# Reviewing nanobody edits against a Synechococcales nucleotidyltransferase domain protein

The target was a polymerase beta nucleotidyltransferase domain-containing protein from Synechococcales, possibly represented here by a single domain.

Target sequence: MTASTEPIKTGIPGLPAEVTTQVLERIRRDPEVLRVTLYGSRALGRYRSGSDIDLCLEAPALDLGEVLLLGAELDDLLLPWRIDLQLQHLIDHPTLLKHIARAGVVLWEQPGAS

Starting nanobody (VHH), 122 residues: QVQLQESGGGLVQAGGSLRLSCAASGSTDNIKKMGWYRQAPGKEREFVATITRYGNTYYADSVKGRFTISRDNAKNTVYLQMNSLKPEDTAVYYCAVKRLGESNPYRYEFYWGQGTQVTVSS

Here is the predicted structure of the unmutated complex.
């Protein structure tokens, strides 16, 4: 049984639509990922063409090693932008958590995620 | 290749209990974790519970406190004890194994069972 078919909620600002699809399709192959939230300069509308893609994952069952391997899989897409993955439950920086909560843009989530 | 066989599904009244089992066979080395997912008619598959090879457990909020996942490492078998069942727990339950890929050991892959039906009547 393959991963969720829930539609992508929105595209990543400043990127071709097919790039958003490529990134999110790879991430959501892991059924332990419940939600993908864009943060950082692209979520704030302050990006430049070369700005990173900053993603926060709600995936309470994942450990750091697993997310590092997922990051390596995304690097294999050979996109011209760096993709930074954070696990929400491993962030202990209150300012970052506040920014994600206030300015984060949910790109995709599993049904019933909340 | 990993083959998974679920068992223990059935019909039960609300408030009742069931115990699901899933036996893994084939290439069972490098299993990172085993878990349960479920899919109700017309809905997407959702996470239920997972257990790591070291015994750490994680649960979806909707089942926490009612379901318990456990494993028998000698038999490569995972169990799901489901108590206080509700009609909204009705679904096909799938066993899953997360392990490093056989062809590409630098990424994790999921292997799935065929599913077992759980029906909770009101």
């Amino acid at each position: 049984m393959t991963a969720s078919t829930e539609p992508i909620k929105t595209g990543i600002p400043g990127l071709p639509a097919e790039v958003t699809t490529q990134v999110l399709e790879r991430i959501r192959r892991d059924p332990e990922v419940l939600r993908v939230t864009l943060y950082g300069s692209r979520a704030l509308g302050r990006y430049r063409s070369g700005s990173d893609i900053d993603l926060c994952l709600e995936a309470p069952a994942l450990d750091l090693g697993e997310v590092l391997l997922l990051g390596a899989e995304l690097d294999d897409l050979l996109l011209p932008w760096r993709i930074d993955l954070q696990l929400q439950h491993l962030i202990d920086h209150p300012t970052l958590l506040k920014h994600i909560a206030r300015a984060g843009v949910v790109l995709w989530e599993q049904p019933g995620a909340s | 290749q990993v083959q998974l066989q679920e068992s223990g599904g059935g019909l039960v009244q609300a408030g009742g209990s069931l115990r699901l089992s899933c036996a893994a066979s084939g290439s069972t080395d490098n299993i990172k974790k085993m878990g349960w997912y479920r899919q109700a008619p017309g809905k997407e598959r959702e996470f239920v519970a997972t257990i790591t090879r070291y015994g750490n457990t994680y649960y979806a909020d909707s089942v926490k406190g009612r379901f318990t996942i456990s494993r028998d490492n000698a038999k490569n078998t995972v169990y799901l004890q489901m108590n206080s069942l509700k009609p909204e727990d009705t679904a096909v339950y799938y066993c899953a194994v997360k392990r490093l890929g056989e062809s590409n050991p630098y990424r994790y892959e999921f292997y799935w069972g065929q599913g077992t039906q759980v029906t909770v009547s009101s």

The site spanned the target's Asp30–Pro31–Glu32 loop, its Pro60–Asp63 loop and a helix bearing Glu66, Leu69 and Glu73, with both chain ends alongside. Numbering runs sequentially along each chain, not by an antibody scheme.

All structures, and the effect of every edit, came from computational prediction rather than measurement. Each step edited the baseline, the best design up to that point, and was compared with it.

## Step 1: p.Lys33Val

The binder's CDR1 Lys33 formed salt bridges with target Glu32 and Glu66 and hydrogen-bonded to the Ala61 backbone. Valine here was predicted to be severely damaging and was dropped. No reliable binding geometry emerged, probably because a short hydrocarbon side chain offers nothing to carboxylates.

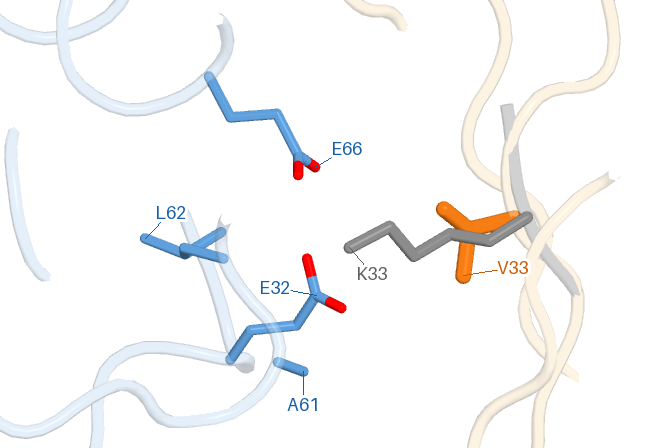
p.Lys33Val overlaid on the earlier pose near target Glu32, Ala61 and Glu66, with the old side chain gray, the new one orange and target residues blue. These views use one predicted model apiece and draw its polar contacts as dashes; the text follows the consensus of the predictions, so the two can differ.

## Step 2: p.Lys33Arg

The same lysine, lying between the target glutamates, became arginine. This variant was expected to be a stronger binder and became the baseline. Arg33 kept the salt bridges and backbone hydrogen bond while also resting against Ala61. Elsewhere, binder Phe47 met target Leu34, and binder Arg107 paired with Glu73. Arginine's broad guanidinium group may span this acidic patch better.

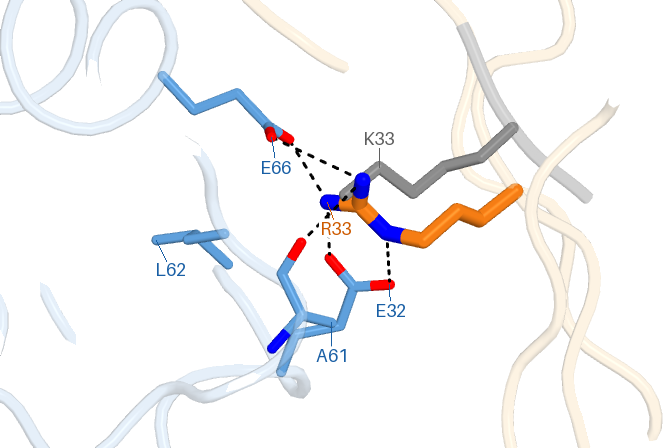
p.Lys33Arg with target Glu32, Ala61, Leu62 and Glu66.

## Step 3: p.Thr50His

The binder's CDR2 Thr50 only grazed target Glu32 and Ala61. With histidine, the design was expected to be a much weaker binder and was set aside. The complex could not be modelled with confidence; a ring may need more room than this position allows.

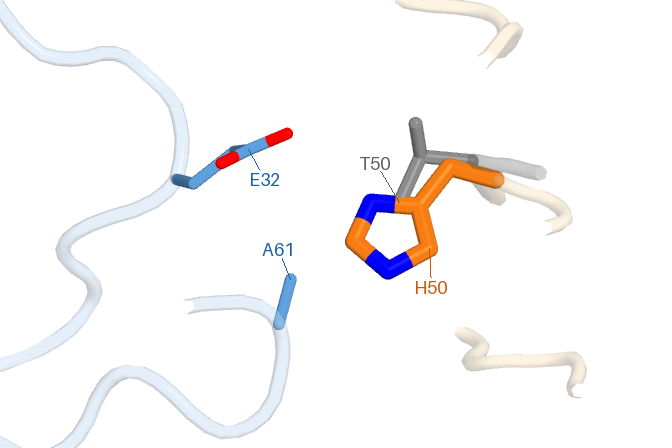
p.Thr50His beside target Glu32 and Ala61.

## Step 4: p.Tyr106Pro and p.Tyr108Asp

In the binder's CDR3, Tyr106 lay against target Leu69, and Tyr108 against Glu66 and Leu69. Together, proline and aspartate were predicted to be highly damaging, so neither was kept. The docking became uncertain. Proline could have distorted the loop, or aspartate could have lost packing and repelled Glu66, but their effects were not separated.

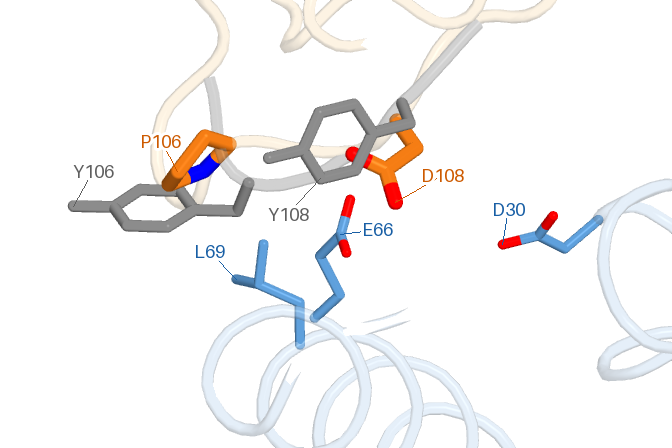
p.Tyr106Pro and p.Tyr108Asp near target Asp30, Glu66 and Leu69.

## Step 5: p.Arg33Asn

Binder Arg33, which linked target Glu32, Glu66 and Ala61, was replaced by asparagine. The prediction was for a weaker binder, and arginine stayed. Asn33 touched and hydrogen-bonded to Glu32 but reached neither Glu66 nor Ala61. A short, neutral amide apparently did only part of the job.

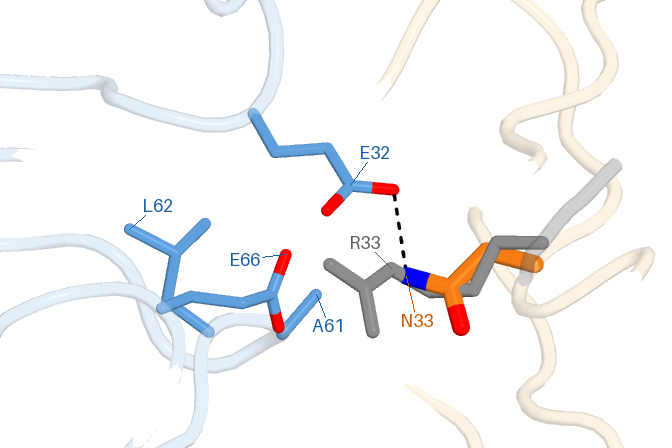
p.Arg33Asn with target Glu32, Ala61, Leu62 and Glu66.

## Step 6: p.Arg33Tyr

Tyrosine next replaced the arginine that bridged target Glu32 and Glu66. The edit was predicted to be very damaging and was discarded. No dependable pose was found, suggesting that a bulky, neutral ring could not stand in for a flexible cation.

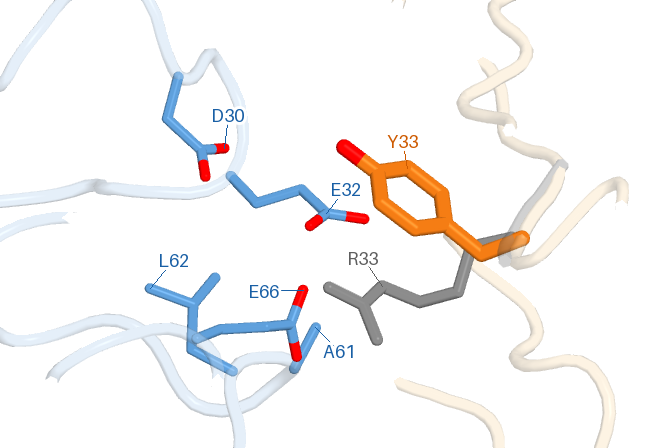
p.Arg33Tyr overlaid on the earlier pose near target Asp30, Glu32, Ala61 and Glu66.

## Step 7: p.Lys98Ser

The binder's CDR3 Lys98 made salt bridges with target Asp30, Glu32 and Glu66. A serine there was expected to give a far weaker binder, leaving the baseline unchanged. The nanobody had no convincing placement, plausibly because the clustered acids lost their shared counter-charge.

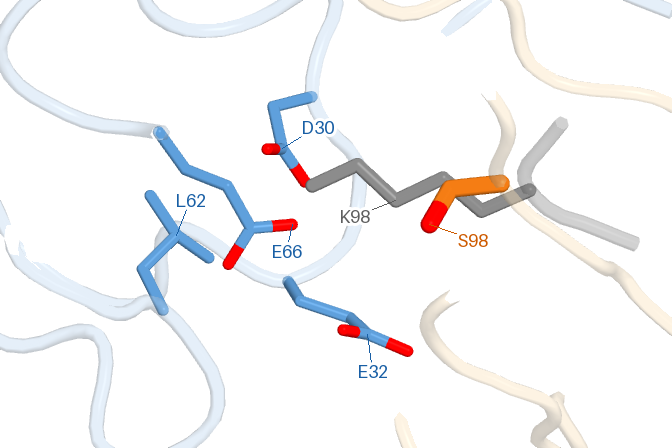
p.Lys98Ser among target Asp30, Glu32, Leu62 and Glu66.

## Step 8: p.Tyr54Asp

Tyr54, in the binder's CDR2, had no persistent contact with the target. Changing it to aspartate was predicted to be advantageous, and the edit joined p.Lys33Arg in the baseline. Asp54 made no lasting contact either, and binder Arg107 lost its salt bridge to Glu73. The contacts did not explain the gain.

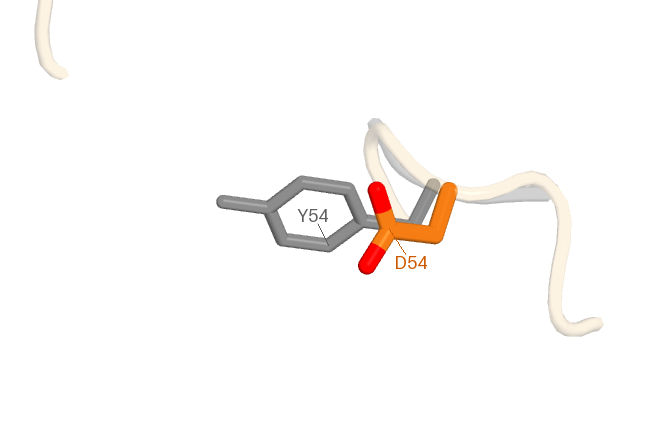
p.Tyr54Asp, with no target residue close enough to be drawn.

## Step 9: p.Phe110Leu

The binder's CDR3 Phe110 lay across target Asp30, Pro31 and Glu32. The leucine variant was expected to be a much weaker binder and went no further. Leu110 touched only Pro31, so covering this loop seemed to take the broad face of a ring, beyond hydrophobicity alone.

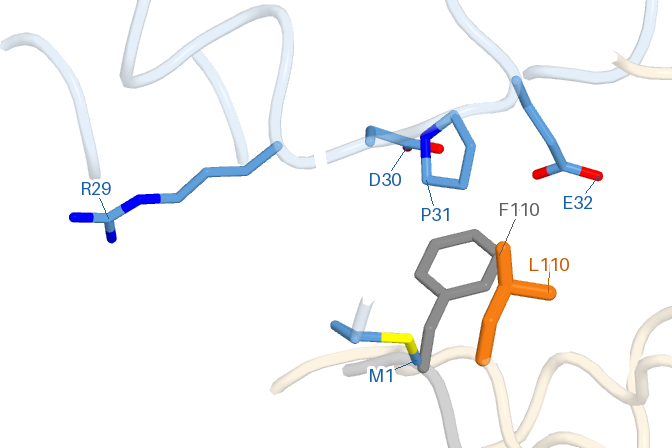
p.Phe110Leu near target Arg29, Asp30, Pro31 and Glu32.

## Step 10: p.Thr50Tyr

Binder Thr50, in marginal contact with target Glu32 and Ala61, became tyrosine. This was predicted to be strongly damaging, and threonine remained. Tyr50 leaned on Ala61, but binder Tyr58 lost that residue and binder Phe47 lost Leu34. As with histidine, extra bulk may have disturbed the surrounding fit.

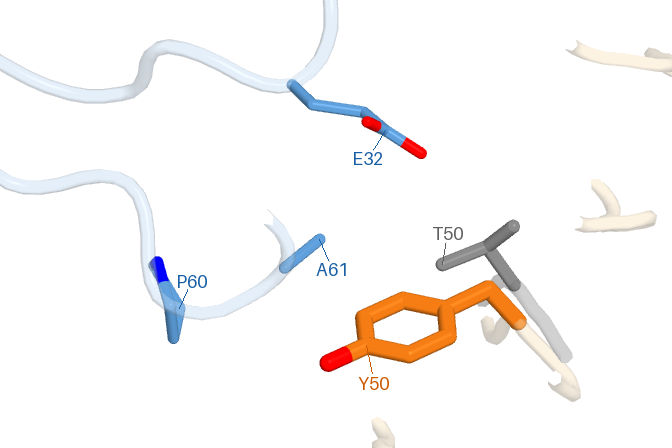
p.Thr50Tyr beside target Glu32, Pro60 and Ala61.

## Step 11: p.Arg33Ser and p.Tyr58Ala

Binder Arg33 engaged target Glu32, Glu66 and Ala61, while CDR2 Tyr58 covered Pro60 and Ala61. With serine and alanine in their places, a far weaker binder was expected, and both edits were dropped. Ser33 only hydrogen-bonded to Glu32, and Ala58 touched only Pro60. Binder Lys32, Thr50 and Thr52 gained contacts with Glu66, Glu32 and Ala61, respectively, apparently without compensating. Either truncation, or both, could have been responsible.

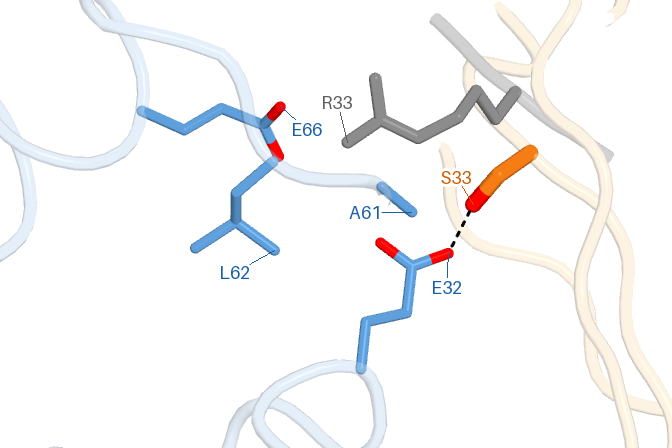
p.Arg33Ser with target Glu32, Ala61, Leu62 and Glu66.

## Step 12: p.Arg107Lys

The binder's CDR3 Arg107 rested on target Glu73, close to the like-charged Arg29. Lysine was predicted to be damaging and was not adopted. Lys107 stayed near Arg29 but no longer touched Glu73, so it probably kept the repulsion while giving up useful packing.

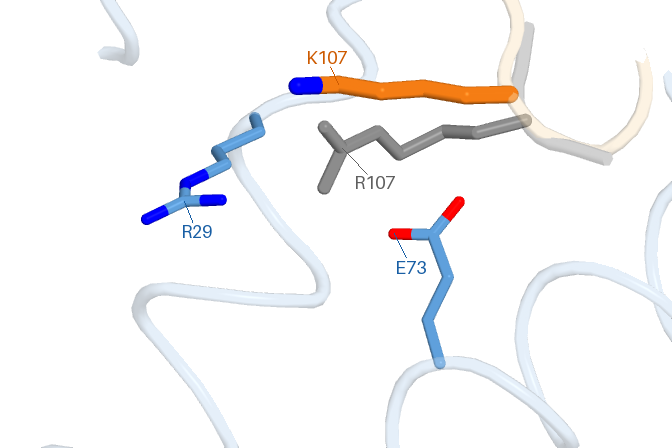
p.Arg107Lys with target Arg29 and Glu73.

## Step 13: p.Lys32Ile

The binder's CDR1 Lys32 formed a salt bridge with target Asp63 and lay against Glu66. Isoleucine was expected to make a much weaker binder, so lysine was retained. The model settled on no trustworthy arrangement, consistent with a nonpolar residue being unable to pair with Asp63.

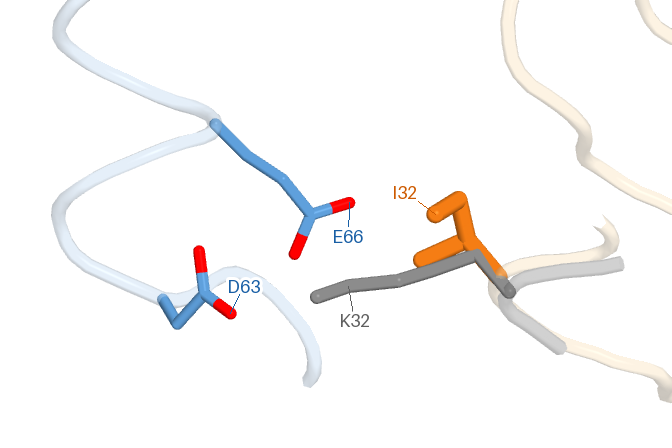
p.Lys32Ile beside target Asp63 and Glu66.

## Step 14: p.Lys98Tyr

Binder Lys98, the partner of target Asp30, Glu32 and Glu66, was changed to tyrosine. A severely damaging effect was predicted, and the baseline stood. The binding mode was unresolved. Like serine, tyrosine offered a hydroxyl but no positive charge, which was probably what the acids needed.

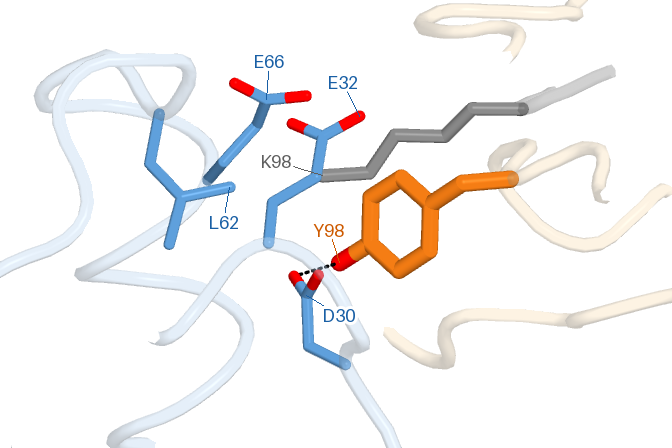
p.Lys98Tyr among target Asp30, Glu32, Leu62 and Glu66.

## Step 15: p.Ser103Glu and p.Tyr106Glu

In the binder's CDR3, Ser103 made no consistent target contact, and Tyr106 by now only brushed target Leu69. With glutamate at both positions, the design was expected to be a stronger binder and became the baseline. Glu103 still had no regular partner, and Glu106 still skimmed Leu69. The contacts offered no explanation, and neither edit could be credited alone.

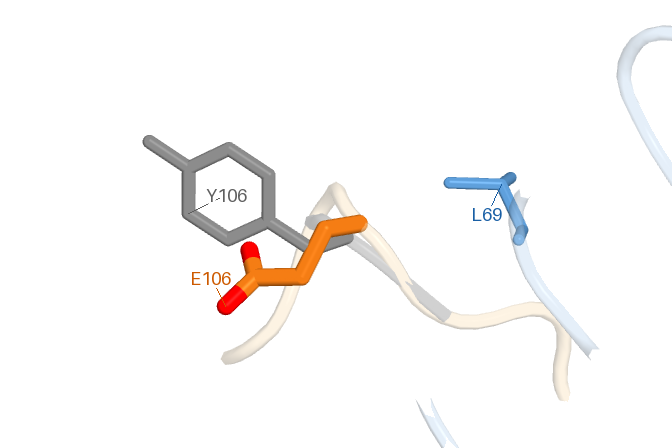
p.Tyr106Glu beside target Leu69.

## Step 16: p.Lys32His

Histidine replaced binder Lys32, which paired with target Asp63 and touched Glu66. The edit was predicted to be highly damaging and was left behind. His32 hydrogen-bonded to Glu66, but the Asp63 salt bridge disappeared. In the framework, binder Glu44 lost a salt bridge to Arg28, and Phe47 a backbone hydrogen bond to Gln110. Shorter and mostly neutral, histidine probably lacked the necessary reach and charge.

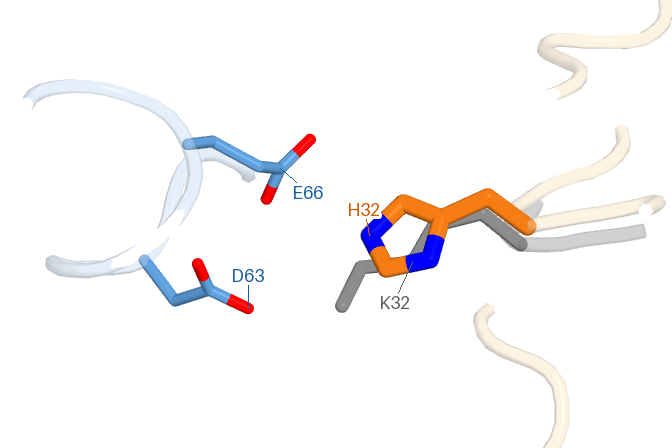
p.Lys32His beside target Asp63 and Glu66.

## Step 17: p.Lys98Trp

Binder Lys98, salt-bridged to target Asp30, Glu32 and Glu66, became tryptophan. The variant was expected to be a far weaker binder and was not taken forward. It yielded no credible pose. Small and large replacements had fared alike here, pointing to lost charge as the common cause.

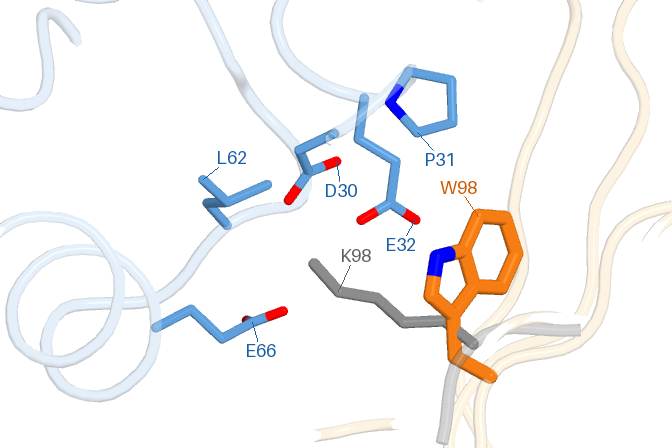
p.Lys98Trp overlaid on the earlier pose near target Asp30, Pro31, Glu32 and Glu66.

## The final design

The best design came from step 15 and carried p.Lys33Arg, p.Tyr54Asp, p.Ser103Glu and p.Tyr106Glu. It was expected to be a much stronger binder than the starting nanobody, and its interface was modelled with confidence.

Final sequence: QVQLQESGGGLVQAGGSLRLSCAASGSTDNIKRMGWYRQAPGKEREFVATITRDGNTYYADSVKGRFTISRDNAKNTVYLQMNSLKPEDTAVYYCAVKRLGEENPERYEFYWGQGTQVTVSS

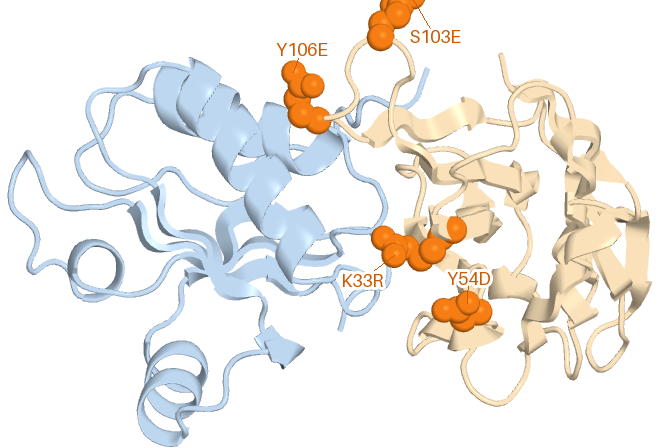
The whole final complex, with the target pale blue, the binder pale orange and side chains that differ from the start as orange spheres.

## What this target wants from a binder

The predictions favored long, positive side chains facing the target's acids: binder Lys32 for Asp63, Arg33 for Glu32 and Glu66, and Lys98 for Asp30, Glu32 and Glu66. Arginine was preferred to lysine at binder positions 33 and 107, the latter touching target Glu73.

Around these charges, they favored binder Phe110 over the target's Pro31 loop and the small Thr50 near Ala61. Binder Tyr58 on Pro60 and Ala61, and Tyr108 on Glu66 and Leu69, looked worth keeping, although each was edited only in a pair. Binder framework residues Tyr37 and Trp112 on Pro31, Phe47 on Leu34, and Glu44 to Glu46 by the target's chain ends extended the interface but went untested.

Acidic residues were favored at binder position 54, and at 103 and 106 together, for reasons the contacts left unclear. The predictions argued against neutral residues at binder positions 32, 33 and 98, bulky rings at 50, and giving up the aromatic ring at 110.